# A minibinder at the helical face of TirS

Let us begin with the starting design, a 90-residue minibinder of three helices, modelled against the TIR domain of TirS, an NAD(+) hydrolase from Staphylococcus aureus.

Target sequence: IEYDVFLSHSSLDKEDYVSKISEKLIEKGLKVFEDVKVFEIGKSQTETMNMGILNSRFVVVFLSPNFIESGWSRYEFLSFLNREINEEHVIILPIWHKVSVEDVRAYNPYLVDKYALNTSDFSIEEIVEKIYQVI

Starting binder: MSEAEQLAEEIIESTRRQLRKIEKEGVNSPYLKELKRKYEALLEVSEDIQEKLDSGEYDPEDPEVQDYIYEALLKGLMSIKNLKEEHRRQ

Modelled complex:
């Protein structure tokens, strides 16, 4: 396990929220795996996702409209779930951004029941602090 | 190798590890008996999927095959997750 957090996100959300979340987590001393920054060259999105799962203690998912359109394949989700079930230290933590319960349910009903942070309720700094408390 | 083949292989390997742990620890409680049974069921469906992908009976690009694989594996994984959650609450 090389990383504390795998930040699963759409590249379209990088500039507004994800880069800021990543930077602040790194400032707190956490090792962050970003699928775009670490494995951008020469690897498929699927290969990058699988390496993130296998090498990270926690998975933070930025659930946005962009992520719903181009994010996890169903099989990538099953890989997360399998690891979470078998590895007590792997936890999936969704961050909801500009999505409704209905949007999330249509995308992946399983994620509706996960404890999640919502950007409508918390600032970036508050979200980073809550992630840090869980890790 | 397709995404489906990679996933099946991953689940088979992790499930075999879990079954070995349960056997080494000894099946000495109703919880462990049920947990073993659920992992055995997941292994069986995962191996069947792998075999049919290897033989070409399942085309990994066929949407109906993709739907079946997703639902079958999700059902097995959730069955284990729910059992573990129920046990933790006791």
């Amino acid at each position: 396990i090389e990383y504390d957090v795998f930040l699963s996100h759409s590249s379209l959300d990088k500039e507004d929220y994800v880069s800021k979340i990543s930077e602040k987590l790194i400032e707190k001393g956490l090792k962050v795996f970003e699928d775009v920054k670490v494995f951008e060259i020469g690897k498929s999105q699927t290969e990058t996702m699988n390496m993130g799962i296998l090498n990270s203690r926690f998975v933070v998912v930025f659930l946005s409209p962009n992520f719903i359109e181009s994010g996890w394949s169903r099989y990538e989700f099953l890989s997360f779930l399998n690891r979470e079930i078998n590895e007590e230290h792997v936890i999936i933590l969704p961050i909801w951004h500009k999505v409704s319960v209905e949007d999330v349910r249509a995308y992946n009903p399983y994620l509706v029941d996960k404890y999640a942070l919502n950007t409508s309720d918390f600032s970036i700094e508050e979200i980073v602090e809550k992630i840090y408390q869980v890790i | 190798m397709s995404e489906a083949e990679q996933l099946a292989e991953e689940i088979i390997e992790s499930t075999r590890r879990q079954l070995r742990k349960i056997e080494k620890e000894g099946v000495n409680s109703p919880y462990l008996k049920e947990l073993k049974r659920k992992y055995e069921a997941l292994l069986e469906v995962s191996e069947d999927i792998q075999e049919k992908l290897d033989s070409g009976e399942y085309d990994p690009e066929d949407p109906e095959v993709q739907d079946y694989i997703y639902e079958a594996l999700l059902k097995g994984l959730m069955s284990i997750k729910n059992l573990k959650e129920e046990h933790r609450r006791q």

The binder's first and third helices lay along a target helix carrying Tyr75, Leu78, Leu81 and Ile85. Binder Leu7, Tyr70, Leu73, Leu74 and Leu77 gathered around target Leu78. Polar contacts bordered this hydrophobic strip: binder Asp67 formed a salt bridge with target Arg74, while binder Ser14 and Tyr39 hydrogen-bonded to target Asn82 and Asn86, respectively.

Every structure and every change in binding here was computed, and none was measured. Each variant was built on the best design so far, which I will call the incumbent, and its mutations were carried forward only if it displaced that design.

## Along the central target helix

We start with p.Ile11Val, which was predicted to be neutral for binding. Binder Ile11 had rested against target Asn82, and valine, one carbon smaller, only grazed it. That bit of packing apparently mattered little, or was offset by a new salt bridge from binder Lys84 to target Glu88. The starting design stayed.

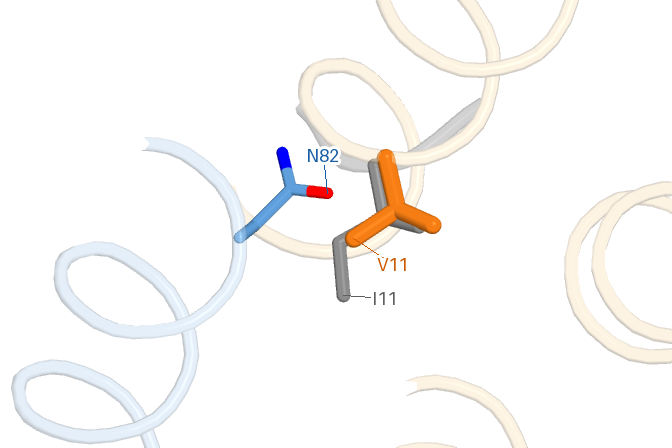
Binder p.Ile11Val beside target Asn82, with the old side chain in gray, the new one in orange and the target in blue. The close-ups each come from a single predicted structure, whose polar contacts are dashed; some don't hold up in repeat predictions, and the text doesn't count them.

Versus the incumbent, p.Gln6Met/p.Leu74Glu was predicted to be the stronger binder, and it took over. Binder Gln6 had hardly reached target Asn50, whereas the flexible, nonpolar methionine lay against target Thr46, Asn50 and Tyr75. At binder position 74, glutamate touched target Leu78 just as leucine had. The wider packing of methionine was one plausible benefit, and an acid in the neighborhood of target Arg74 was another, but this variant could not separate them.

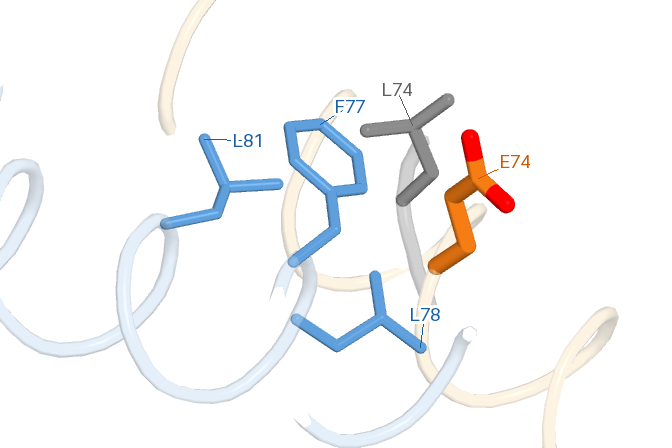
Binder p.Leu74Glu with target Phe77, Leu78 and Leu81.

The computed verdict on p.Tyr70Lys was reduced binding. The binder's tyrosine had leaned on target Arg74 and Leu78; lysine met Arg74 and Tyr75 but left Leu78. Trading a broad ring for a slender, positive side chain beside an arginine was probably unfavorable, even though binder Glu74 gained a salt bridge to that arginine.

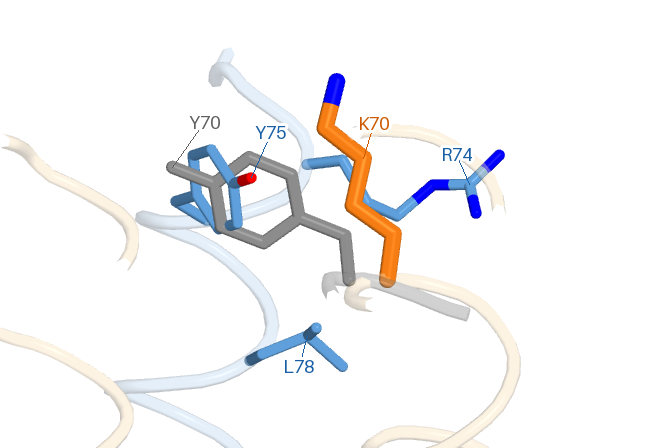
Binder p.Tyr70Lys with target Arg74, Tyr75 and Leu78.

## Around target Ile85 and Tyr110

Under p.Gln18Thr/p.Lys81Met, modelled affinity held steady. Binder position 18 exchanged packing against target Asn86 for a hydrogen bond to it. Binder Met81 kept the lysine's contacts with target Ile85 and Tyr110 and added target Leu81. Meanwhile, the salt bridge from binder Lys84 to target Glu88 disappeared, so gains and losses may have cancelled.

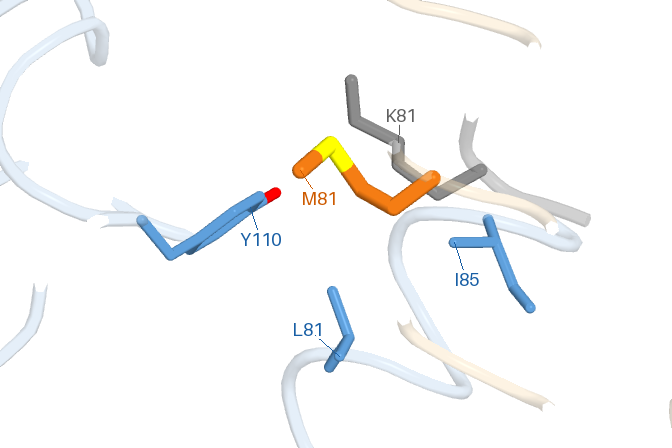
Binder p.Lys81Met with target Leu81, Ile85 and Tyr110.

The mutation p.Lys81Gly was predicted to be slightly stabilizing for binding, and it was carried forward. Glycine gave up the lysine's packing against target Ile85 and Tyr110, retaining only a faint touch on Ile85, while binder Met78 settled against target Tyr110. Removing a long side chain may have made room for that neighbor. Charge removal alone seemed a poorer explanation, since the variant with methionine here had brought no gain.

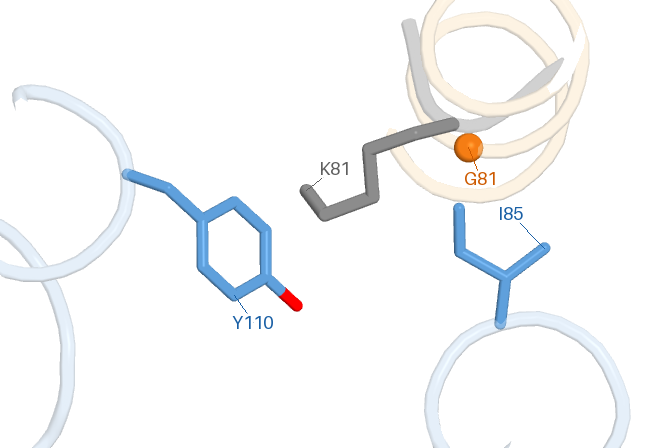
Binder p.Lys81Gly with target Ile85 and Tyr110.

## From target Leu78 to Asn86

Compared with the incumbent, p.Glu74Leu/p.His87Glu was expected to be a far weaker binder. Binder position 74 touched target Leu78 with either side chain, and binder position 87 had no lasting target contact either way. Farther off, binder Glu10 lost hydrogen bonds to target Asn50 and Tyr75. The local contacts did not explain so large a drop, and either mutation could have contributed.

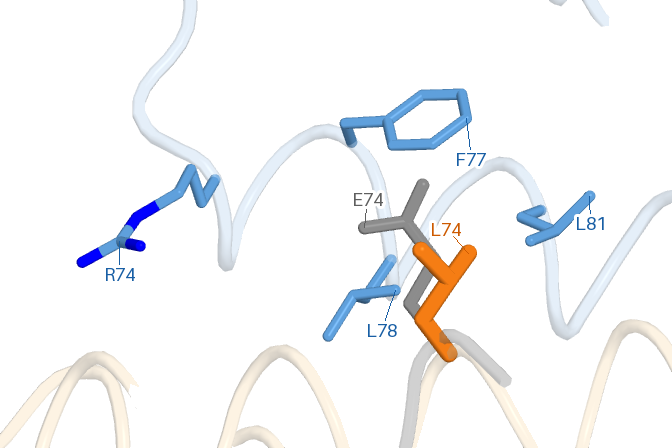
Binder p.Glu74Leu with target Arg74, Phe77, Leu78 and Leu81.

For p.Ile11Gln, the predicted verdict was reduced binding. Glutamine hydrogen-bonded to target Asn82, where isoleucine had simply packed, but binder Met6 and Glu10 lost contacts with target Asn50. An amide has to shed water to form such a bond, so the net reward can be small. Given that valine had been tolerated, a nonpolar side chain probably seated this helix better.

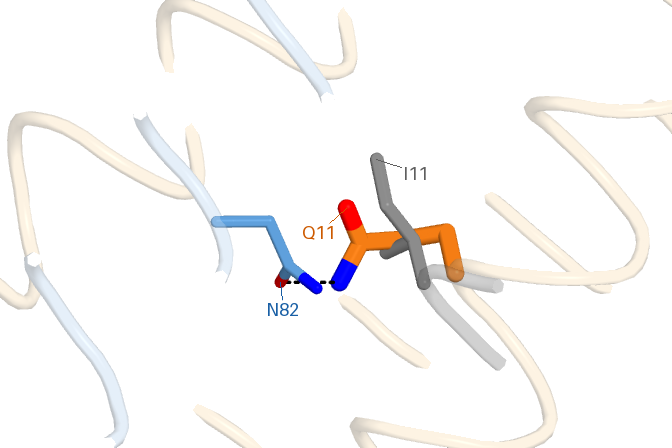
Binder p.Ile11Gln with target Asn82.

With p.Ser14Leu/p.Gln18Thr, computed affinity went down slightly. Binder Ser14 had hydrogen-bonded to target Asn82 and Asn86; leucine instead pressed against both and against target Arg83. Binder Thr18 again replaced packing with a hydrogen bond to target Asn86. Because that threonine had appeared in a neutral variant, losing the serine's bonds was the likelier cost, although it was not tested alone.

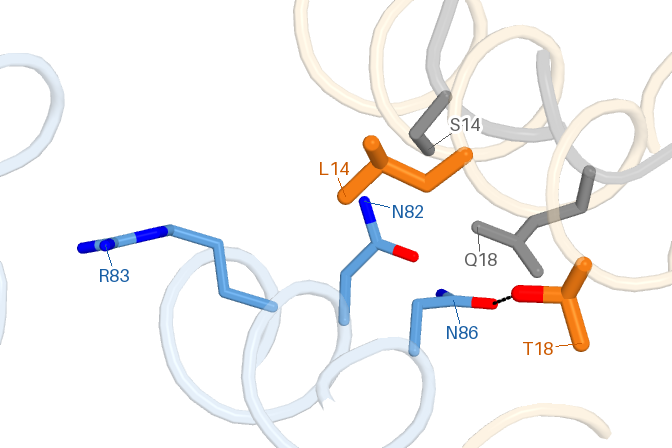
Binder p.Ser14Leu/p.Gln18Thr with target Asn82, Arg83 and Asn86.

The pair p.Ile11Gln/p.Leu77Phe was modelled as destabilizing for binding. Binder Gln11 again bonded to target Asn82, and the same contacts with target Asn50 fell away. Binder Phe77 added target Leu78 to the leucine's partners, target Leu81 and Asn82. The glutamine had already been unfavorable alone, so all we learned about the larger ring was that it did not rescue the variant.

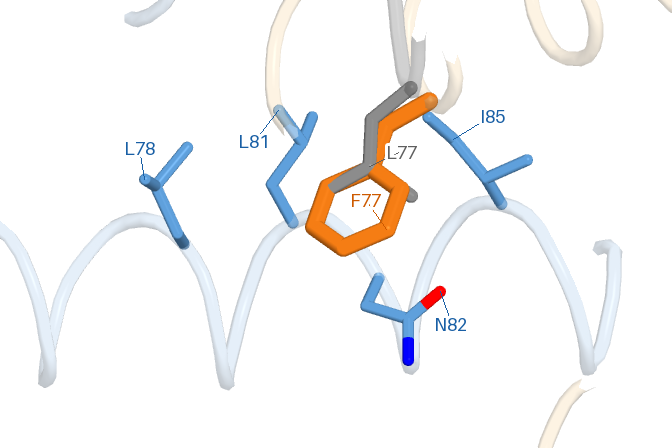
Binder p.Leu77Phe with target Leu78, Leu81, Asn82 and Ile85.

Against the incumbent, p.Met1Gln/p.Leu77Ser was predicted to bind slightly more strongly, and it became the new incumbent. Binder position 1 had no persistent target contact before or after. Binder Ser77 stayed against target Leu81 but let go of Asn82. Elsewhere, binder Ile11 reached target Leu78, and binder Gln18 and Tyr39 hydrogen-bonded to the target backbone at Asn86 and Ile85. A smaller residue may have let the helices settle differently, though neither mutation was isolated.

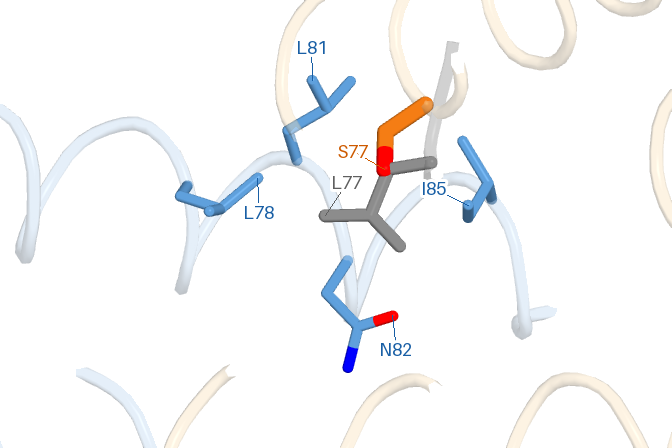
Binder p.Leu77Ser with target Leu78, Leu81, Asn82 and Ile85.

## The flanks at target Arg74 and Lys114

The modelled verdict on p.Tyr70Glu/p.Gly81Ile was greatly reduced binding. Binder Glu70 kept the tyrosine's contacts with target Arg74 and Tyr75 but lost Leu78. Binder Ile81 pressed on target Leu81 and Ile85, where glycine had scarcely met the surface. The whole binder shifted, and its Asp67 lost the salt bridge to target Arg74. Both the missing ring and the added bulk were plausible causes.

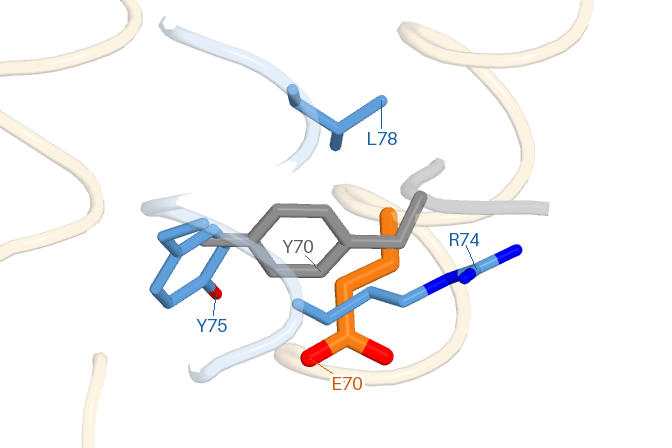
Binder p.Tyr70Glu with target Arg74, Tyr75 and Leu78.

Under p.Ala8Val/p.Glu85Gln, predicted affinity stayed about level. Neither residue at binder position 8 engaged the target consistently. Binder Glu85 had formed a salt bridge with target Lys114 and a hydrogen bond to the backbone of target Tyr115. Glutamine lay against that lysine and bonded to the backbone of target Asp113, suggesting that one polar arrangement could stand in for another.

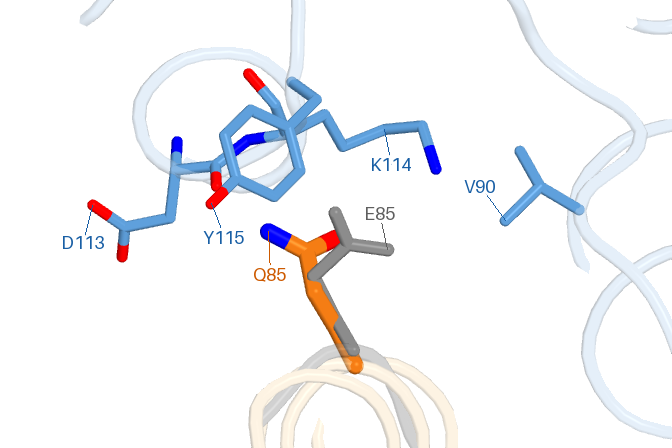
Binder p.Glu85Gln with target Val90, Asp113, Lys114 and Tyr115.

The mutation p.Tyr70Phe was computed to be neutral for binding. Phenylalanine covered target Arg74, Tyr75 and Leu78, as tyrosine had. Since the two differ only by a hydroxyl, the useful part was probably the ring. That reading also fitted the lysine and glutamate variants, in which this position had lost target Leu78.

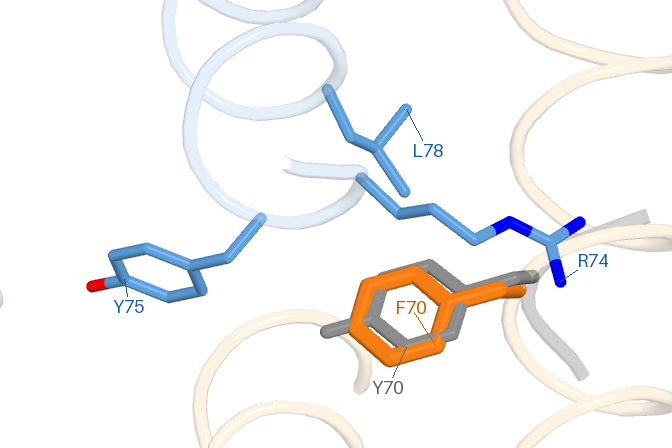
Binder p.Tyr70Phe with target Arg74, Tyr75 and Leu78.

Next to the incumbent, p.Glu74Val was predicted to be much the weaker binder. By this stage, binder Glu74 formed a salt bridge with target Arg74 and rested on target Phe77. Valine did neither and touched target Leu78 instead. This single mutation showed how much the glutamate mattered, presumably through its charge and reach, and it suggested why the earlier variant restoring leucine had fared so badly.

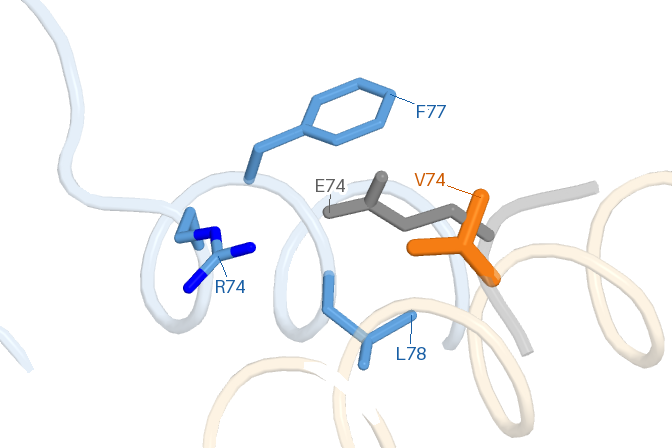
Binder p.Glu74Val with target Arg74, Phe77 and Leu78.

For p.Glu74Asp/p.Ser77Val, the computed verdict was weaker binding. Binder Asp74 kept the negative charge, yet it too exchanged target Arg74 and Phe77 for Leu78. Binder Val77 added target Asn82 to the serine's contact with target Leu81, and the binder moved on the surface. Aspartate, one methylene shorter, may have lacked the reach, although the valine could also have displaced the helix.

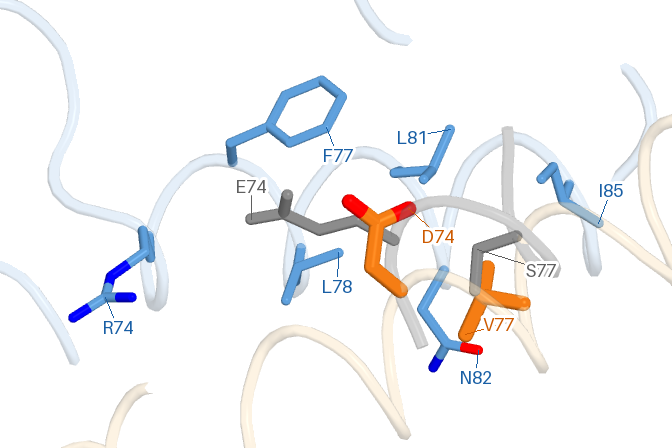
Binder p.Glu74Asp/p.Ser77Val with target Arg74, Phe77, Leu78, Leu81, Asn82 and Ile85.

With p.Glu85Phe, expected affinity fell. The ring lay against target Asp113 and Lys114, but it could reproduce neither the glutamate's salt bridge to Lys114 nor its bond to the backbone of target Tyr115. Taken with the tolerated glutamine, this suggested that the site favored hydrogen bonding over nonpolar bulk.

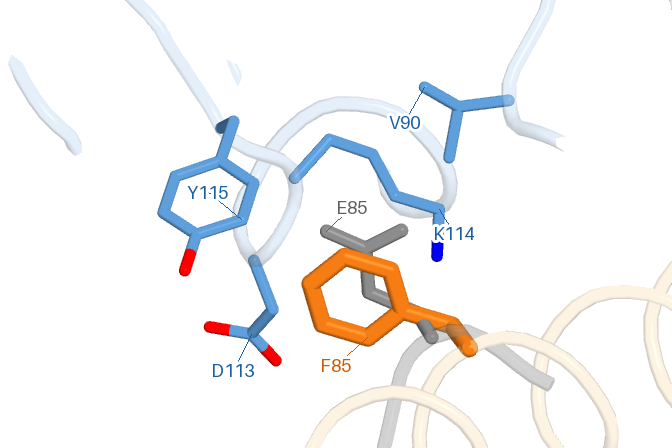
Binder p.Glu85Phe with target Val90, Asp113, Lys114 and Tyr115.

## The rim of the interface

The pair p.Asp67Gln/p.Arg88Met was predicted to be strongly destabilizing for binding. Binder Gln67 only brushed target Arg74, where aspartate had formed a salt bridge. Binder Arg88 had rested on target Val90, close to the like charge of target Lys114, whereas methionine found no stable partner. Any relief from repulsion was apparently outweighed, but the loss could not be assigned to either end of the helix.

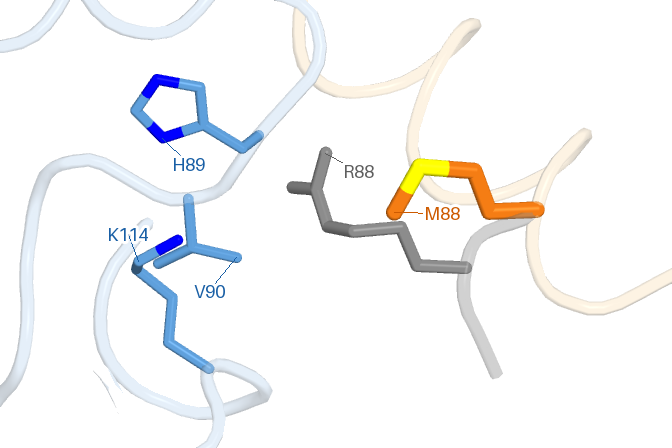
Binder p.Arg88Met with target His89, Val90 and Lys114.

Versus the incumbent, p.Glu5Gln was modelled as an about equally good binder. Neither side chain held a contact with the target, which fitted the outcome. Contacts appeared elsewhere, including a salt bridge from binder Glu71 to target Arg74, without bringing a clear advantage, and the incumbent stayed.

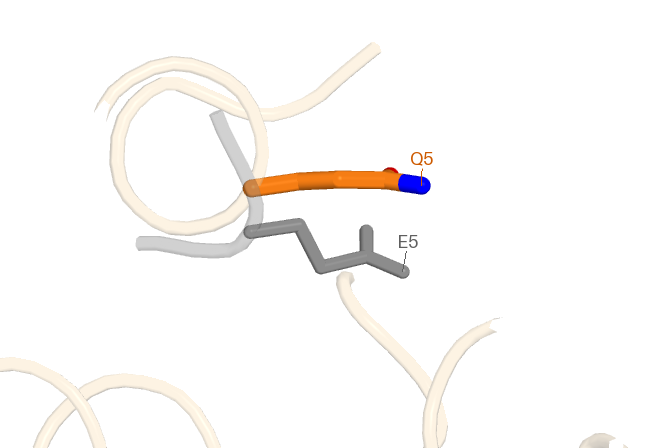
Binder p.Glu5Gln, with no target residue near enough to be drawn.

## The interface as a whole

The best design overall carried p.Met1Gln/p.Gln6Met/p.Leu74Glu/p.Leu77Ser/p.Lys81Gly. It was predicted to bind far better than the starting design, and its interface was modelled with confidence.

Final binder: QSEAEMLAEEIIESTRRQLRKIEKEGVNSPYLKELKRKYEALLEVSEDIQEKLDSGEYDPEDPEVQDYIYEALEKGSMSIGNLKEEHRRQ

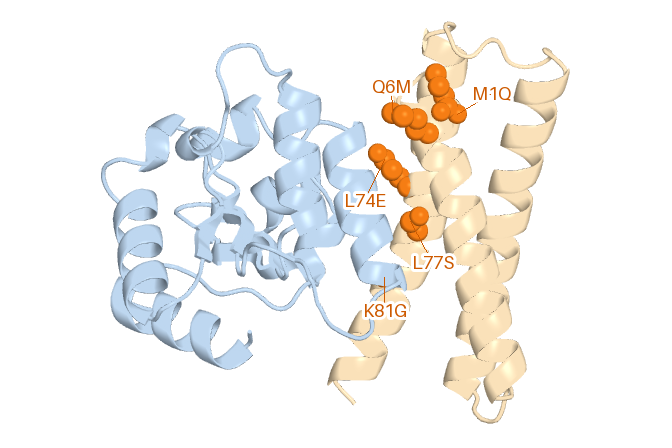
The whole final complex, with the target in pale blue, the binder in pale orange and the side chains that differ from the start as orange spheres.

So what did this target want from a binder? At the center, the predictions favored nonpolar cover for target Tyr75, Phe77, Leu78 and Leu81, supplied by binder Leu7, Ile11, Tyr70, Leu73 and Met78. Binder position 70 did best with an aromatic ring, and position 11 with isoleucine or valine. Small residues at binder positions 77 and 81 accompanied slight gains, though only the glycine at 81 was tested alone. Binder Met6 was never isolated and held no steady contact in the final complex.

Around that center, the predictions favored well-placed polar partners. The clearest was glutamate at binder position 74, which joined binder Asp67 in pairing with target Arg74. Binder Ser14 appeared to suit target Asn82 and Asn86, and binder position 85 accepted glutamate or glutamine beside target Lys114.

On the binder, the choices to avoid were a nonpolar residue at 74, a charged replacement for the ring at 70, glutamine at 11, phenylalanine at 85, and the joint loss of Asp67 and Arg88. Adding hydrophobic bulk was no dependable route to better predicted binding: the favored design covered the target's nonpolar strip while keeping salt bridges and hydrogen bonds along its edges.